A glycine sits in the middle of this binding site, on a β-strand that also carries a histidine, a threonine and several greasy side chains. The strand belongs to the target, large ribosomal subunit protein uL18 from Verrucomicrobiota, and the binder is a nanobody. Nothing here is measured: the structures and all effects on binding are computed.

Target sequence: MKLSKKKELSQKRRWRIRKKVNGTGDRPRVCVRFTNKNIHAQCIDDEKSHTLLGIATTHSDYKDILPNVGGAEKFGSAFGSKIKGAGVSSIVFDRAGRKYHGCVKAFADALRKEGLQF

Starting nanobody: DVQLVESGGGLVHPGGSLRLSCAASGRTDSIYSMGWFRQAPGKDREFVAAIAWSDGNTYYADSVQGRFTISRDNDKNSVYLQMNSLKPEDTAVYYCAANDFIYLGPAEKLYKYWGRGTQVTVSS

Predicted structure:
């Protein structure tokens, strides 16, 4: 009885964690991922399964950007500028399930500084 | 730097087909997406299609969806535009464009590299 109830509650928690906010054409989803060596960011219309924009620190213009708080700020400023240039002013921000202390916040703050609403 | 050279333009009757090519040279390792724009006489340049270099994902303007197909050949550093069911309103100079990041969208100001264009004329 206790084991069955504990398993049920764990399963409900997993469903809530895996539920994602989907992006649209008018308000696309921005997803950032920090690895040990790199940062990857995408801007996605989930309704059309369409990636509008993508940058990564493996790209030549961003190879000097490190996956730390300062790098997250620089990368977020660059990505935010490109999103605005594409005519997008409102997004849904997706933390990609992992939290880096400070890095995700620095990236998000840089996006807001570029004028993106979320 | 990156140079883009378009070819394959010409004169074709309505309902006909043409295949445009764009060859990239120079620092082609910095290209992450490519696309096509067109400019008809007296009109603004408009987006046609784009393709992501690594995974081949595509995006089309509504006006050409289902008639035009963008494709790539990574070995030849080239992108192609297969244009079927051509109409007189498709008459334009067609420009190849490329980017140093992934962008699959119509904002021409985000495209960094541009070719000189190739003329397509659809006429009876």
């Amino acid at each position: 009885m206790k084991l069955s109830k504990k398993k049920e509650l764990s399963q409900k928690r997993r469903w809530r964690i895996r539920k994602k906010v989907n992006g649209t054409g008018d308000r696309p989803r921005v997803c950032v991922r920090f690895t040990n060596k790199n940062i990857h960011a995408q801007c996605i219309d989930d309704e059309k399964s369409h990636t509008l924009l993508g940058i990564a620190t493996t790209h030549s213009d961003y190879k000097d950007i490190l996956p730390n708080v300062g790098g997250a700020e620089k990368f977020g400023s660059a990505f935010g500028s490109k999103i605005k240039g594409a005519g997008v002013s409102s997004i849904v921000f997706d933390r990609a399930g992992r939290k880096y202390h400070g890095c995700v916040k620095a990236f998000a703050d840089a996006l807001r500084k570029e004028g993106l609403q979320f | 730097d990156v140079q883009l050279v378009e070819s394959g333009g010409g004169l074709v009757h309505p309902g006909g087909s043409l295949r445009l090519s764009c060859a990239a040279s120079g620092r082609t390792d910095s290209i992450y997406s490519m696309g096509w724009f067109r400019q008809a006489p007296g009109k603004d340049r408009e987006f046609v299609a784009a393709i992501a270099w690594s995974d081949g994902n595509t995006y089309y303007a509504d006006s050409v969806q289902g008639r035009f197909t963008i494709s790539r050949d990574n070995d030849k550093n080239s992108v192609y535009l297969q244009m079927n069911s051509l109409k007189p309103e498709d008459t334009a100079v067609y420009y190849c464009a490329a980017n140093d990041f992934i962008y699959l969208g119509p904002a021409e100001k985000l495209y960094k590299y541009w070719g000189r264009g190739t003329q397509v004329t659809v006429s009876s």

Numbering runs sequentially along each chain, with no antibody scheme. The nanobody's CDR3 loop lies along the target strand from His50 to Ile55, which includes that glycine, Gly54. Each variant is made from the parent, meaning the best design so far.

## Tryptophan at 104

What does L104W do to CDR3? It is predicted to be very harmful. The binder's Leu104 rests against target His50 and makes backbone hydrogen bonds to His50 and Leu52. With tryptophan, no reliable complex emerges, perhaps because the bulky ring keeps the backbones apart.

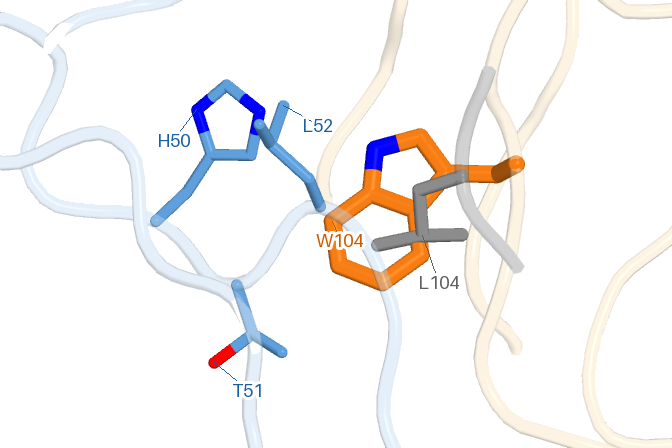
L104W, with the old side chain in gray, the new one in orange and target His50, Thr51 and Leu52 in blue. Here and below, any dashes link polar atoms that lie close in one sampled model; the description keeps to bonds found in a majority of the models.

## Methionine at 105

How does G105M fare next door? It gives a much poorer predicted binder. The parent's Gly105 only grazes target Leu52, and the methionine variant cannot be placed on the target with confidence. The loop may need glycine's small size or backbone freedom.

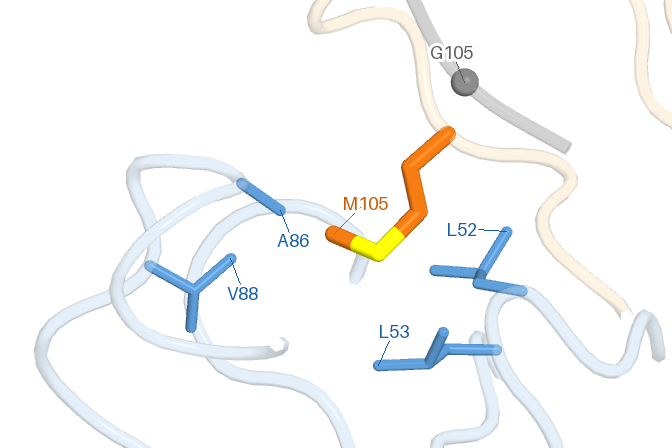
G105M beside target Leu52, Leu53, Ala86 and Val88.

## Leucine at 105

What about a branched side chain, with G105L? This is also predicted to be very harmful. Glycine's light touch on target Leu52 gives way to an uncertain binding arrangement. Flexible and branched replacements fare alike, suggesting little room for a side chain.

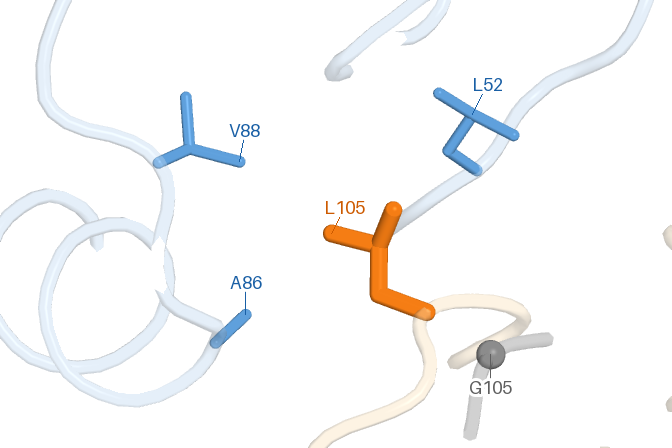
G105L beside target Leu52, Ala86 and Val88.

## Tyrosine at 104

Does the single ring of L104Y suit the strand? The variant is a far poorer predicted binder. Leucine's hold on target His50 and Leu52 has no dependable counterpart with tyrosine, which may be too large and rigid here.

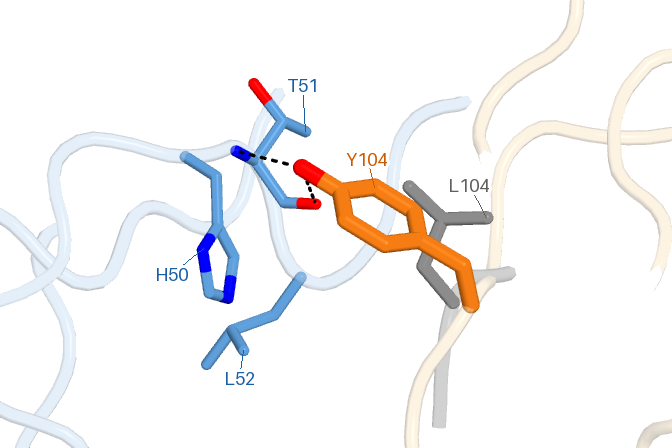
L104Y with target His50, Thr51 and Leu52.

## Valine at 102

What happens when I102V trims a carbon from CDR3? The change is predicted to be harmless, though no gain, so the parent stays. Like isoleucine, the binder's Val102 lies against target Gly54 and hydrogen-bonds to it, backbone to backbone. The missing carbon apparently contributes little.

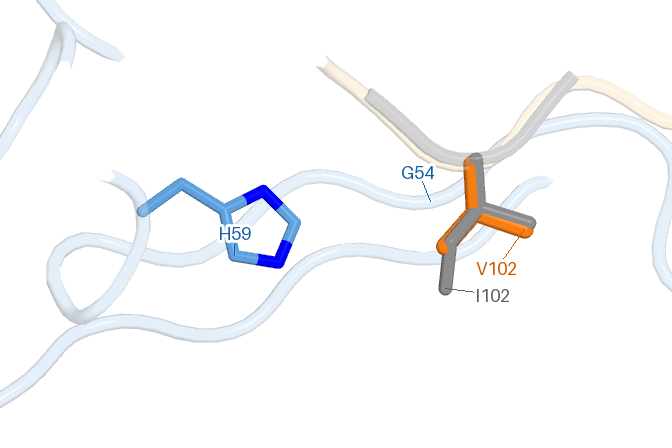
I102V with target Gly54 and His59.

## Tryptophan at 101

Is a larger ring welcome, as in F101W? It is predicted to be strongly harmful. In CDR3, Phe101 nestles against Leu53 and Ile55 of the target strand and Lys82 of a target helix. Tryptophan leaves no convincing complex, so it may overfill the space between them.

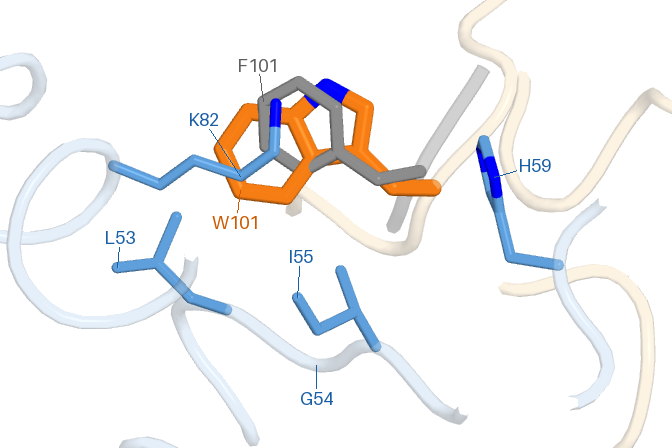
F101W among target Leu53, Gly54, Ile55, His59 and Lys82.

## Leucine at 102

Does moving a branch point, with I102L, matter? Yes, this is a better predicted binder, and it becomes the parent. The binder's Leu102 keeps the same packing and backbone hydrogen bond with target Gly54, so the contacts do not explain the gain.

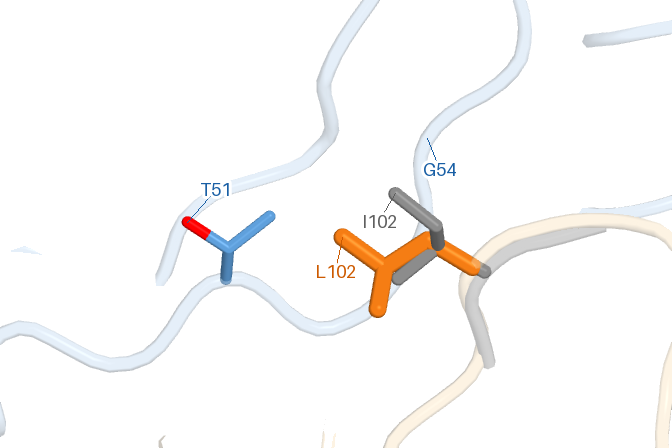
I102L near target Thr51 and Gly54.

## Alanine at 104

What comes of shrinking a side chain with L104A? The change is predicted to be very harmful. Ala104 loses leucine's hydrogen bonds and its packing on target His50, and merely brushes Leu52. The binder's Tyr103 also leaves target Leu52, and a new salt bridge from binder Lys112 to target Asp61 does not compensate. Leucine's side chain probably helps hold the backbone where it can bond.

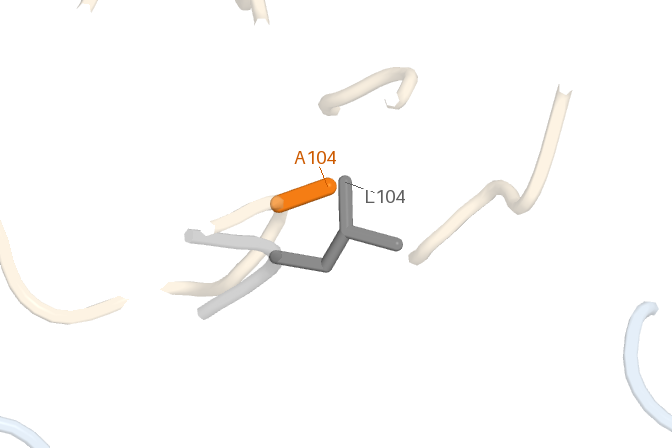
L104A, with the old binder laid onto the new pose and no target residue close enough to draw.

## Methionine at 101

Can a flexible chain replace a ring, as in F101M? The result is a much poorer predicted binder. Phenylalanine's seat on target Leu53, Ile55 and Lys82 gives way to no trustworthy placement. Methionine is greasy too, so hydrophobicity alone seems insufficient.

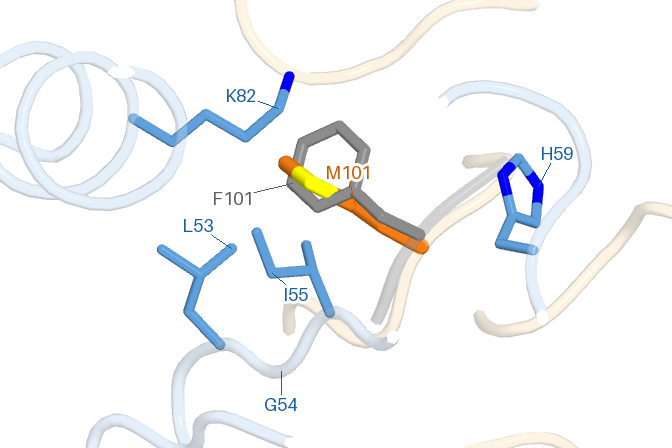
F101M among target Leu53, Gly54, Ile55, His59 and Lys82.

## Glycine at 102

What if L102G removes the side chain altogether? That is predicted to be severely harmful. Glycine could in principle keep leucine's backbone bond to target Gly54, yet the modelled complex becomes unreliable. A side chain here likely both covers the strand and steadies the loop.

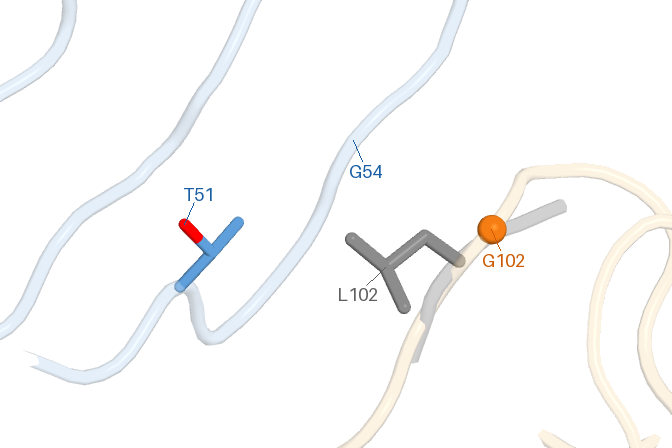
L102G near target Thr51 and Gly54.

## Leucine at 101

How does the compact hydrophobe of F101L do? It makes a far poorer predicted binder, with no settled arrangement to replace the ring's contacts on target Leu53, Ile55 and Lys82. Together with tryptophan and methionine, this suggests that phenylalanine's size and flat shape both count.

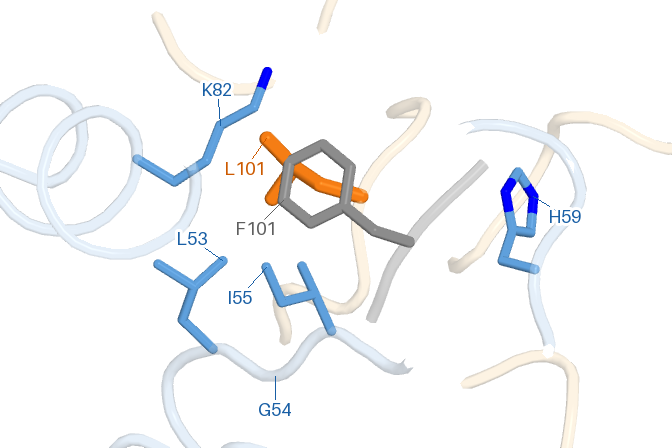
F101L among target Leu53, Gly54, Ile55, His59 and Lys82.

## Glutamine at 104

Does a polar side chain work, with L104Q? It is predicted to be harmful, though less so than the earlier changes here. The binder's Gln104 still lies on target His50 and keeps the backbone bonds to His50 and Leu52. Medium size seems to preserve the geometry, while leucine's nonpolar tip may suit the histidine ring better than an amide.

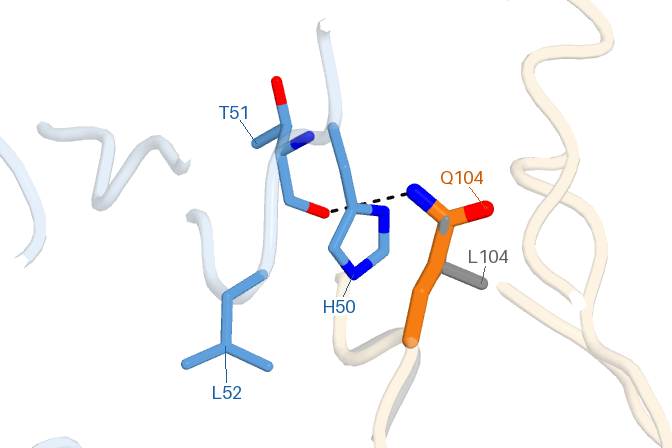
L104Q with target His50, Thr51 and Leu52.

## Glutamine at 59

Over in CDR2, what does Y59Q do? It yields a much poorer predicted binder. Glutamine touches target His50, as tyrosine does, but the binder's Leu104 loses its packing and hydrogen bond there, and its Tyr103 slips off target Leu52. Binder Lys112 gains a salt bridge to target Asp61 without rescuing the variant. The tyrosine ring may brace the histidine against CDR3.

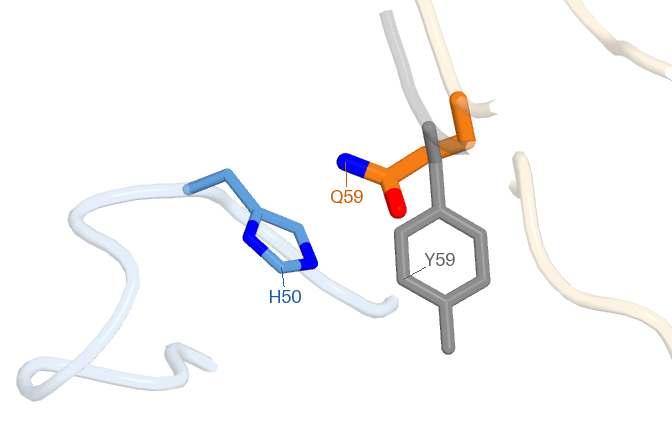
Y59Q next to target His50.

## Tyrosine at 102

How does the strand take to an aromatic ring, with L102Y? The change is predicted to be helpful, and this variant becomes the parent. The binder's Tyr102 keeps leucine's packing and backbone bond with target Gly54 and also reaches Thr51 and Leu53. The target glycine's lack of a side chain plausibly leaves a flat opening for the ring to cover.

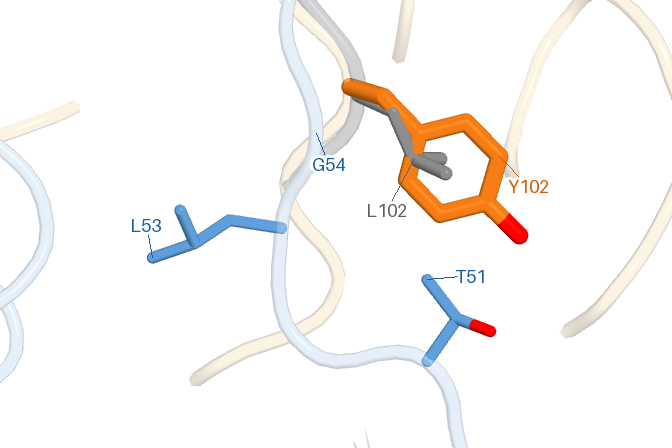
L102Y with target Thr51, Leu53 and Gly54.

## Lysine at 102

What does a long, charged chain bring in Y102K? It is predicted to be very harmful. Lys102 retains target Thr51 and Gly54, backbone bond included, but loses Leu53. Elsewhere, binder Tyr32, Tyr59 and Tyr103 part from target His59, His50 and Leu52, respectively.

New contacts form as well: a backbone hydrogen bond between binder Asp100 and target His59, packing of binder Leu110 on target Lys82, and the salt bridge from binder Lys112 to target Asp61. The nanobody appears to shift, trading aromatic packing for less useful contacts.

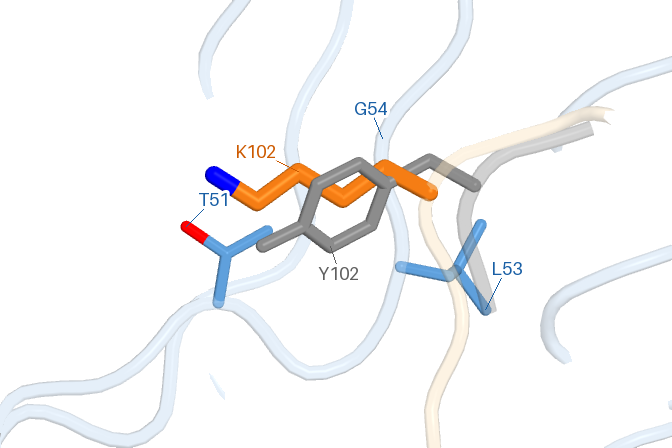
Y102K with target Thr51, Leu53 and Gly54.

## Threonine at 59

Does CDR2 accept a short polar residue, with Y59T? This is a far poorer predicted binder. Threonine scarcely reaches target His50, where tyrosine sits snugly. As with glutamine, binder Leu104 loses its hold on that histidine and binder Tyr103 leaves target Leu52, again suggesting that the ring supports CDR3.

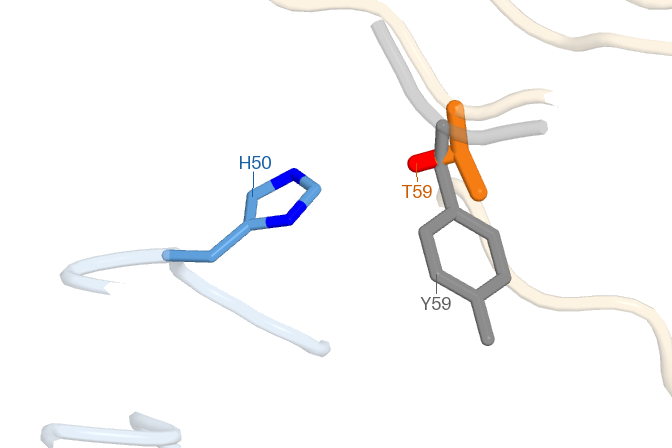
Y59T next to target His50.

## What this target wants

The best predicted binder differs from the start only by I102Y, reached by way of leucine.

Final nanobody: DVQLVESGGGLVHPGGSLRLSCAASGRTDSIYSMGWFRQAPGKDREFVAAIAWSDGNTYYADSVQGRFTISRDNDKNSVYLQMNSLKPEDTAVYYCAANDFYYLGPAEKLYKYWGRGTQVTVSS

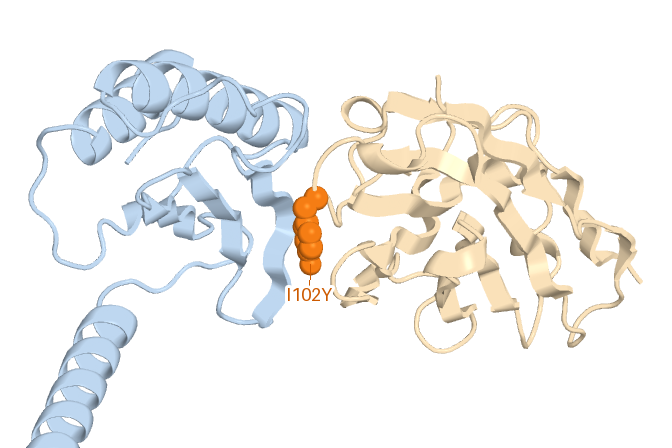
The final complex, with the target in pale blue, the binder in pale orange and the I102Y side chain as orange spheres.

The predictions favor a CDR3 that pairs its backbone with target Gly54 and Leu52 through binder positions 102 and 104. At 102, tyrosine does best, spreading over target Thr51, Leu53 and Gly54. Branched hydrophobic residues are workable there, while glycine and lysine are best avoided.

Around it, the predictions favor keeping the binder's Phe101 between strand and helix, a medium-sized nonpolar Leu104, a glycine at 105, and the Tyr59 ring on target His50. They disfavor large rings or alanine at 104, bulk at 105 and smaller polar residues at 59. An added salt bridge to target Asp61 never makes up for lost packing along the strand in these variants.